# Side-chain changes in a minibinder against an Sce7726 family protein

The target was an Sce7726 family protein from Enterobacterales.

Target sequence: MLNDSLIRKNLIDFLSKKKPSPTSIVEELHVHNGNAIADVVAIYSHLHCFEIKGETDSVSRVLVQSNFYNTSFDKITLVTTANHMPWALKNTPSFWGIIVAEEISDVVKLRYKRGARSNPFFCKEKALMMLWKDELKNIAYTSKLKIKSSDTRNDLANKIGDILRKDDALNAIQSAIMNRESSRKTSYDISNM

Starting minibinder: MEKYLKKFKKAFLNQKDKSEEEILKYLDKFIEENGLNEFVDTIIEDQGEFFEHLLDELKEEIKKELPKISDKKIDEFLETLRKYREELKRRRRQ

Computed backbone of the complex, before any changes:
Amino acid sequence: MLNDSLIRKNLIDFLSKKKPSPTSIVEELHVHNGNAIADVVAIYSHLHCFEIKGETDSVSRVLVQSNFYNTSFDKITLVTTANHMPWALKNTPSFWGIIVAEEISDVVKLRYKRGARSNPFFCKEKALMMLWKDELKNIAYTSKLKIKSSDTRNDLANKIGDILRKDDALNAIQSAIMNRESSRKTSYDISNM
Amino acid sequence: MEKYLKKFKKAFLNQKDKSEEEILKYLDKFIEENGLNEFVDTIIEDQGEFFEHLLDELKEEIKKELPKISDKKIDEFLETLRKYREELKRRRRQ
């Protein structure tokens, strides 16, 4: 049975072990101000979201979830199973990638069925809304923006988006997210001592 | 994906004894004749994560069809494909 947990473990291995590998892999990233949770995000020079739908999942639910993803990530790939592949190829946007997981002789193998293209609906302001308020304040300060104590996260994201080019905004988002993961890994390492 | 692998395997079989320069020239015609422009867009926008997995699968498919062929000959073709991709990226930037 190819469930989400098994596919996720194999996906992370698939992404990590082959060059070029992502700078970081983040699981369960909150997007769209907390309205959705991205299963796996690989950080390259771009943000690539991988959404997982296992063998017994309702794969069509990915289209509802996509309303939240399609503005926050440069690339989106559906990772699913052979029984869902015909639906995925027919019904997902053509710029989405598709990976299919198959179990062969007790080994899970992942294969691309379609490569992701750049997301034409990417919005840097929506991507910035993945960040905590403190992270947005730090980016604004580093960018020499005047901010008010009354500014919301949305206000900060819009102000930052007005002055940072896409690549600079993505670099700032990536750095902030990677700093979270570095702190989390350090906590785990300490607990194992 | 399988149809791309089949087409590139056929390209290998036709070009395996050609020079790198001959293969690079052939690939422009090959892309046009097989209607692969959207695939090209995909691999140009790719950081290499999809493209390198495609190359691995291509090598496996070639070895299945030609089990006695040397890894060196396959790897030379794959490296020519990498160079071709870099050339396509360079052309897109101009």

All structures and binding effects here were computed rather than measured, and may be mistaken.

## Round 1: E38D, D41E, E60K

With E38D, D41E and E60K, predicted binding was sharply reduced. Binder Glu38 and Asp41, in helix 3, had only grazed target Arg117, and Glu60 in helix 4 had no consistent partner. The variant could not be placed reliably on the target, a loss those faint contacts did not explain.

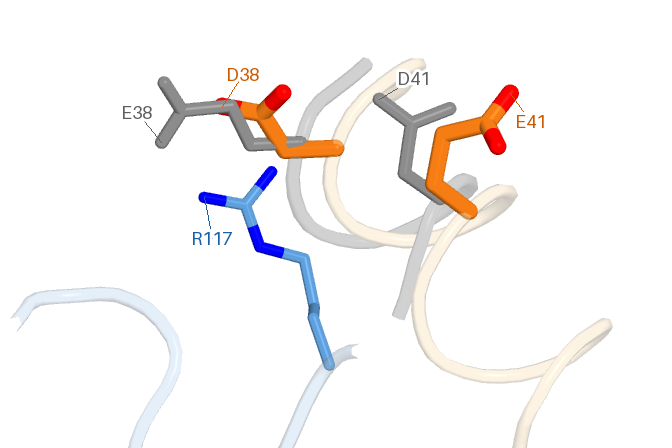
E38D and D41E near target Arg117, with old side chains in gray, new ones in orange and target residues in blue. Only one of the repeated predictions is pictured each time, with dashes for its possible hydrogen bonds; the discussion ignores those that don't recur across predictions.

## Round 2: D46V, G48K, E52D

Combining D46V, G48K and E52D had a strongly negative predicted effect. Binder loop residues Asp46 and Gly48 had brushed target Lys75 and Pro20, respectively, while Glu52 in helix 4 had rested against target Lys18. No dependable complex emerged. Removing an acid and adding lysine may have been unfavorable beside this basic surface.

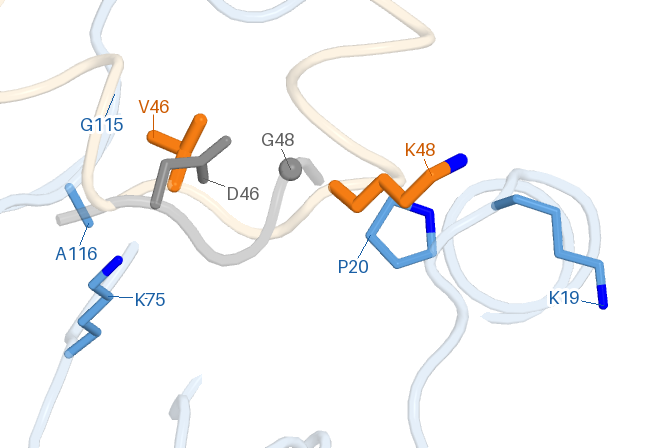
D46V and G48K overlaid on the earlier pose, near target Lys19, Pro20 and Lys75.

## Round 3: Q47N, E49D, H53S

Q47N, E49D and H53S improved predicted binding, and the variant became the current lead. Binder Asn47 kept the loop's contact with target Tyr44 but lost those with Ser45 and His46. In helix 4, Asp49 shifted from target Tyr44 to Tyr112, forming a hydrogen bond. Ser53 only skimmed target Phe14, Lys18 and Tyr112, against which histidine had lain. Shorter side chains may have let the helix sit more comfortably, but their contributions could not be separated.

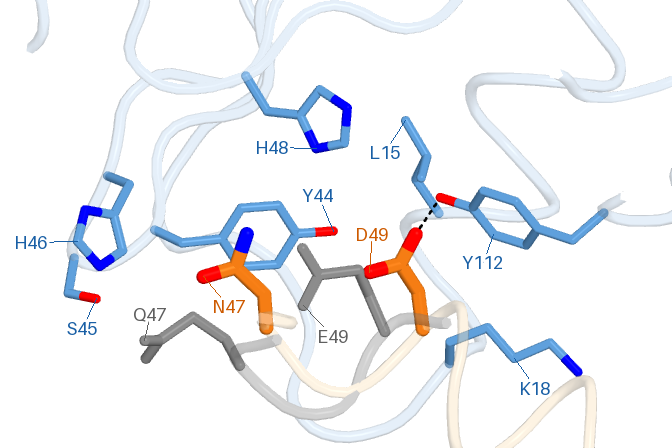
E49D and Q47N with target Tyr44, Ser45, His46 and Tyr112.

## Round 4: N47D, I62V, L88Q

Predicted binding was essentially unchanged by N47D, I62V and L88Q, which were not retained. Binder Asp47 stayed against target Tyr44 and added a hydrogen bond to His46 and a salt bridge to Lys75. Binder positions 62 and 88 had no lasting target contact before or after. The added polar contacts thus brought no net gain in this combination.

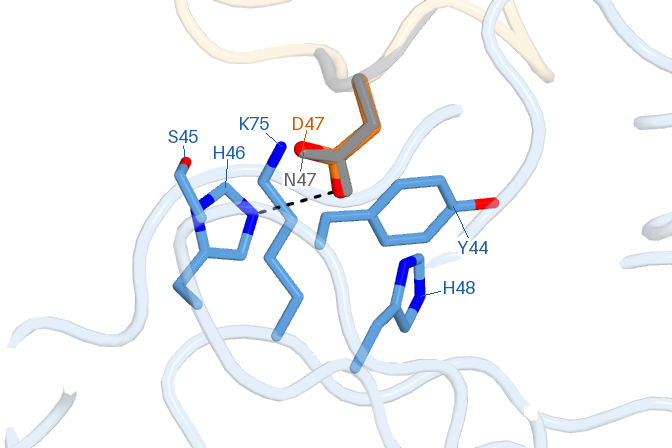
N47D among target Tyr44, His46 and Lys75.

## Round 5: E60D

E60D ranked about level with the current lead and was set aside. Binder Glu60 had just reached target Lys109, whereas the shorter aspartate had no regular partner. That marginal contact appeared dispensable.

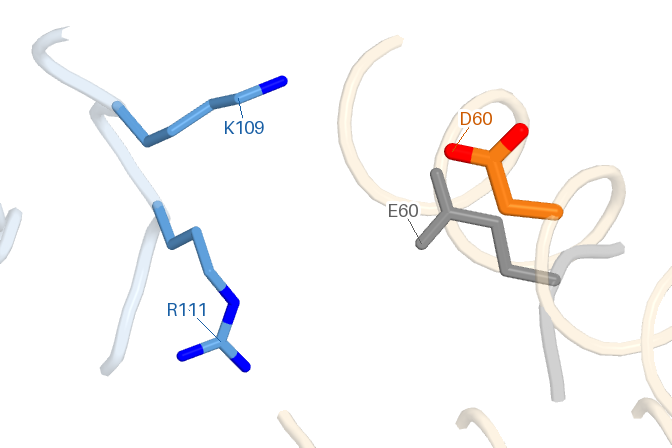
E60D beside target Lys109 and Arg111.

## Round 6: E38D, D49E, D56E

The predicted effect of E38D, D49E and D56E was neutral, so the current lead stood. Binder Asp38 lost a faint contact with target Arg117. Glu49 hydrogen-bonded to target His48 instead of Tyr112 and lay against Tyr44 and Tyr112, while binder Ser53 also settled against Tyr112. Glu56 preserved the salt bridge to target Lys18, suggesting that either acid could serve there.

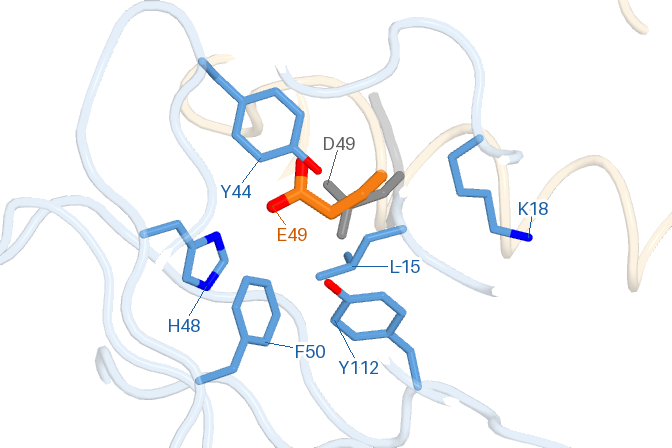
D49E with target Tyr44, His48 and Tyr112.

## Round 7: D46E, F50I, E57K

The variant carrying D46E, F50I and E57K ranked far lower. Binder Asp46 had been marginal at target Lys75, but in helix 4, Phe50 had lain against target Tyr112 and Gly115, and Glu57 had paired with Arg111. The new binding arrangement was uncertain. Losing the aromatic ring or placing lysine opposite arginine could each have contributed.

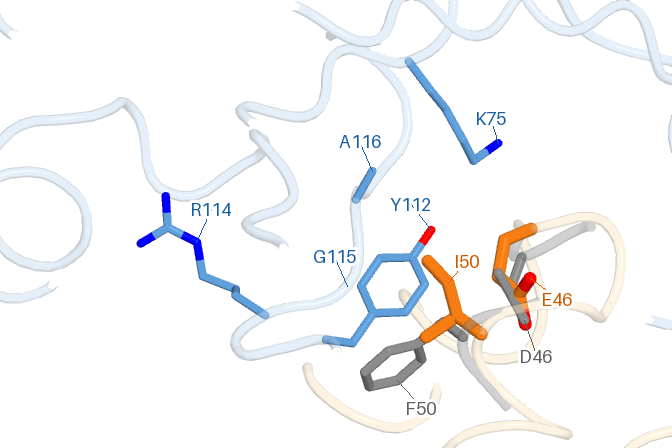
F50I and D46E superimposed on the earlier pose, near target Lys75, Tyr112 and Gly115.

## Round 8: E2L, D56N, E57Q

E2L, D56N and E57Q greatly reduced predicted binding. Binder Glu2, Asp56 and Glu57 had formed salt bridges with target Lys113, Lys18 and Arg111, respectively, and the variant had no trustworthy placement. The amides resembled the acids they replaced in shape, so lost charge was a plausible cause.

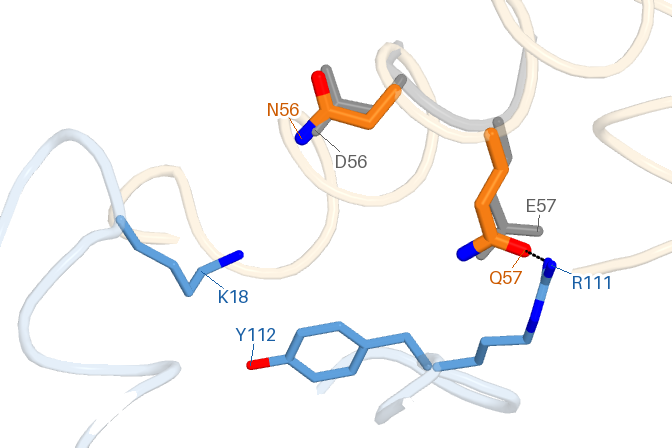
E57Q and D56N with target Lys18, Arg111 and Tyr112.

## Round 9: E52D

On its own, E52D had a positive predicted effect and was carried forward. Binder Glu52 had only grazed target Lys19, whereas aspartate nestled against Lys18 and Lys19 and hydrogen-bonded to the Lys19 backbone. Binder Asp49 gained contact with target Leu15 and Ser53 a hydrogen bond to Lys18, although Glu2 lost its bridge to Lys113.

The shorter acid apparently fitted this target loop better. In hindsight, D46V or G48K more likely caused the loss in round 2, though the surrounding sequence differed.

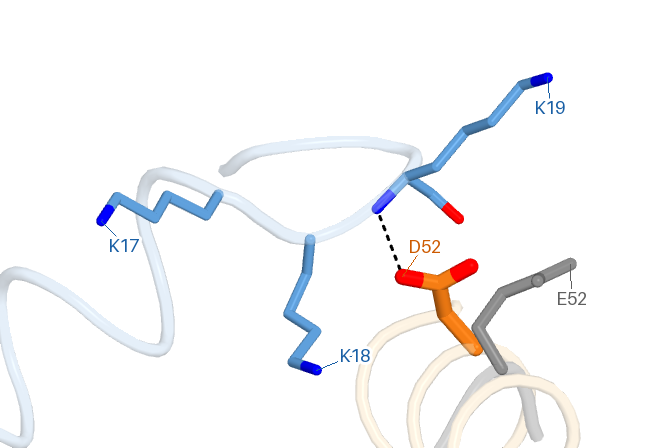
E52D against target Lys17, Lys18 and Lys19.

## Round 10: M1Q, G48A, E57L

M1Q, G48A and E57L together ranked much lower than the current lead. Binder Met1 had leaned on target Tyr112 and Lys113, Gly48 had skimmed Lys19 and Pro20, and Glu57 had paired with Arg111. No convincing complex was obtained. Leucine could not supply that salt bridge, and alanine may have restricted the binder loop.

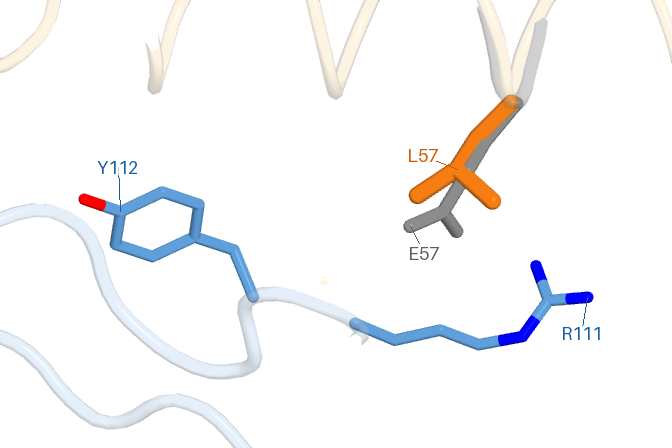
E57L laid onto the earlier pose, beside target Arg111 and Tyr112.

## Round 11: E57D, K68N, T80V

Predicted binding was improved by E57D, K68N and T80V, and all three entered the current lead. Binder Asp57 kept the salt bridge to target Arg111 without glutamate's additional packing. Position 68, in a binder loop, and position 80, in helix 5, remained without consistent target partners. Binder Met1 lost contact with target Tyr112, and Asp41 lost its packing and salt bridge with Arg117. The contacts did not account for the gain.

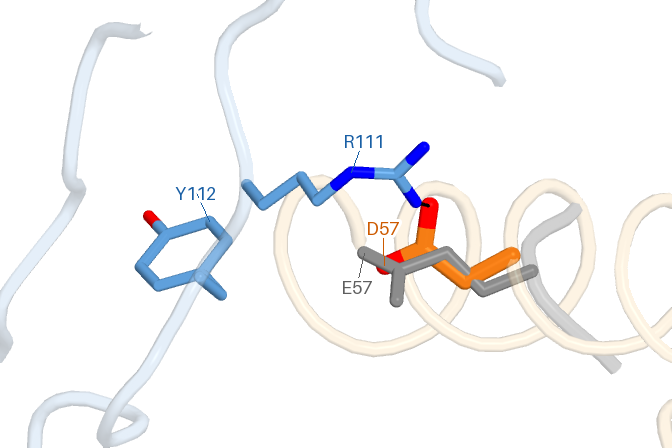
E57D next to target Arg111 and Tyr112.

## Round 12: D49Y, F50V, S53M

D49Y, F50V and S53M produced a large negative predicted effect. Binder Asp49 had sat among target Leu15, Lys18, Tyr44 and Tyr112, hydrogen-bonding to the last. Phe50 had met target Tyr112 and Gly115, and Ser53 had met Phe14. The variant's position was unresolved, perhaps because the larger residues crowded the interface while valine left a gap.

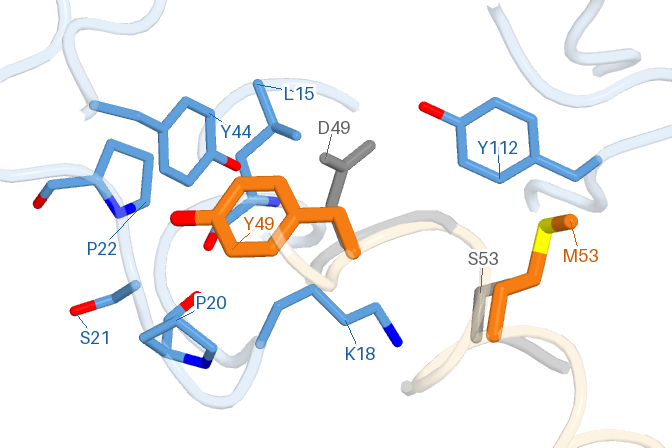
D49Y and S53M overlaid on the earlier pose, near target Leu15, Lys18, Tyr44 and Tyr112.

## Round 13: E45W, G48Q, F50K

After E45W, G48Q and F50K, predicted binding was heavily reduced. Binder Glu45, in helix 3, had formed a salt bridge with target Arg117 and hydrogen-bonded to the Ser118 backbone, while its own backbone bonded to Lys75. No reliable complex was found. Tryptophan removed that acid, glutamine added bulk near target Lys19 and Pro20, and lysine replaced the ring against Tyr112 and Gly115. Any of these could have mattered.

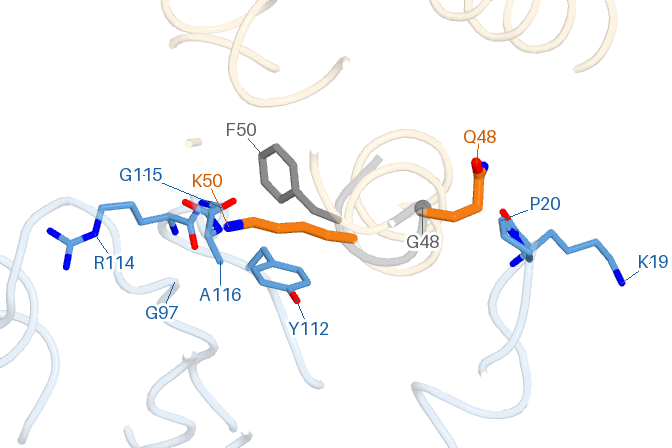
F50K and G48Q superimposed on the earlier pose, near target Lys19, Pro20, Tyr112 and Gly115.

## Round 14: D57Y

D57Y alone ranked far lower. Binder Asp57 had been paired with target Arg111, and with tyrosine the binder could not be positioned with confidence. Bulk may have contributed, but the losses in variants carrying lysine, glutamine or leucine here also fitted a need for negative charge.

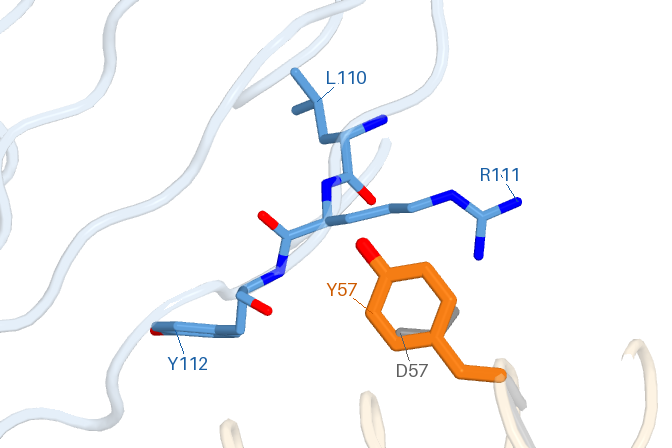
D57Y laid onto the earlier pose, with target Leu110, Arg111 and Tyr112.

## Round 15: D41E, E45Y, D57E

The predicted effect of D41E, E45Y and D57E was strongly negative. Binder Asp41 had only brushed target Arg117, Glu45 had engaged Lys75, Arg117 and Ser118, and Asp57 had bridged to Arg111. The variant lacked a credible placement. Since earlier leads had carried Glu57, losing the acid at 45 was a likelier cause, although D41E had also featured in the loss in round 1.

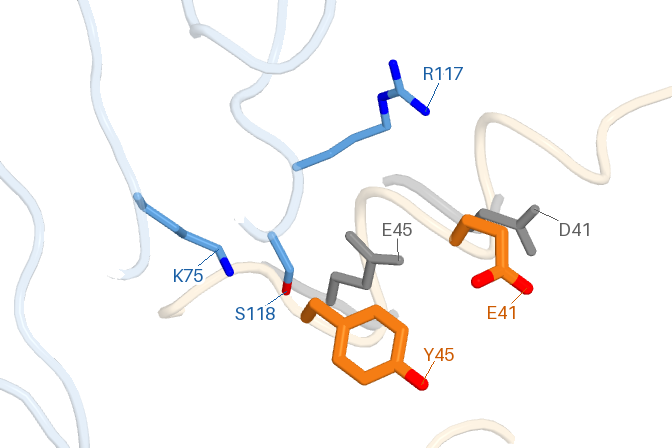
E45Y and D41E near target Lys75, Arg117 and Ser118.

## Round 16: F50N, S53W, R82E

Predicted binding was severely reduced with F50N, S53W and R82E. Binder Phe50 had rested on target Tyr112 and Gly115, Ser53 had touched Phe14, and Arg82 in helix 5 had just reached Lys19. The modelled complex was unreliable. Asparagine offered little nonpolar surface, and tryptophan may have been too large for serine's place.

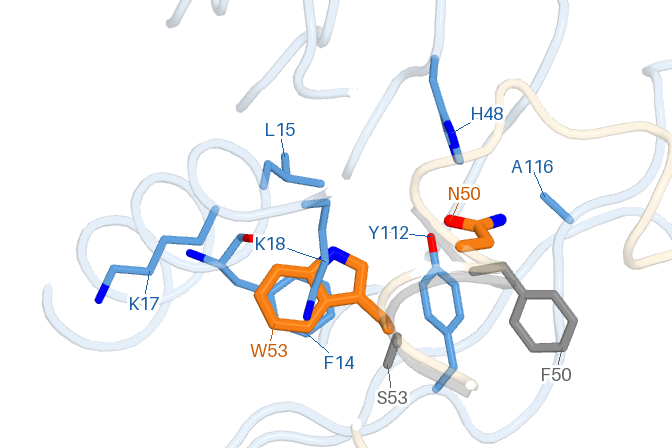
S53W and F50N overlaid on the earlier pose, near target Phe14, Lys18 and Tyr112.

## Round 17: D49E

D49E left predicted binding about the same and was not kept. Binder Glu49 retained contact with target Leu15, Lys18 and Tyr44, but left Tyr112 and hydrogen-bonded to His48. Binder Ser53 gained contact with target Tyr112. As in round 6, the site seemed to accommodate either acid.

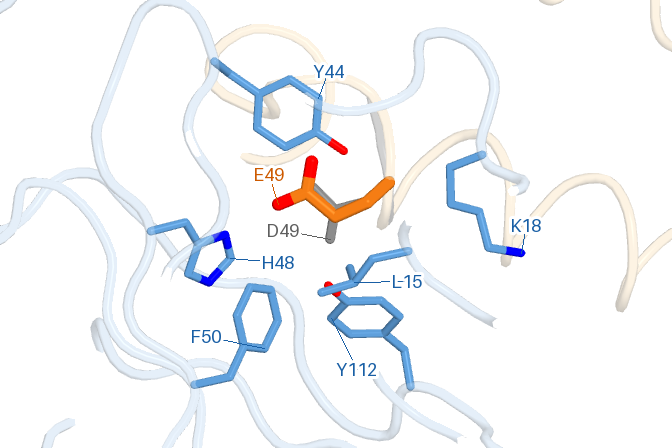
D49E among target Leu15, Lys18, Tyr44, His48 and Tyr112.

## The final design and the target's preferences

The round 11 variant was the best overall and ranked far higher than the start, with a confidently predicted interface. It carried Q47N, E49D, E52D, H53S, E57D, K68N and T80V.

Final sequence: MEKYLKKFKKAFLNQKDKSEEEILKYLDKFIEENGLNEFVDTIIEDNGDFFDSLLDDLKEEIKKELPNISDKKIDEFLEVLRKYREELKRRRRQ

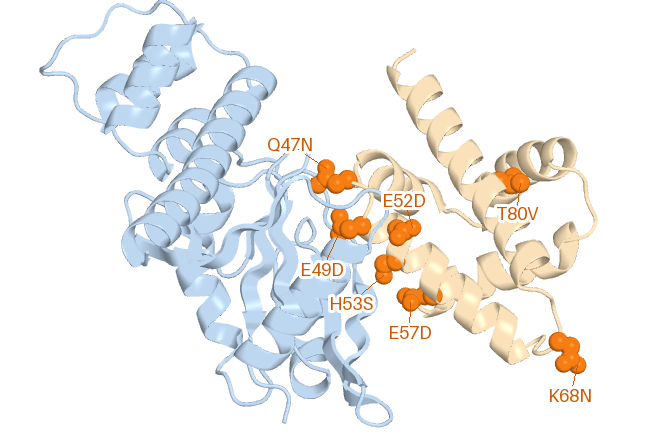
The final complex, with the target pale blue, the binder pale orange and side chains that differ from the start as orange spheres.

The predictions favored an acidic binder face against this lysine- and arginine-rich site. The clearest preferences were an acid at binder position 57 for target Arg111 and aspartate over glutamate at 52 for Lys18 and Lys19. Either acid served at 49, near target Tyr44 and Tyr112, and at 56, opposite Lys18.

Grouped changes gave weaker support for keeping binder Glu45 at target Arg117 and Ser118, Phe50 against Tyr112 and Gly115, glycine at 48 and a small residue at 53 beside Phe14. The predictions argued against neutralizing or reversing the central acids, replacing the Phe50 ring, or adding bulky side chains at 45, 49, 53 and 57.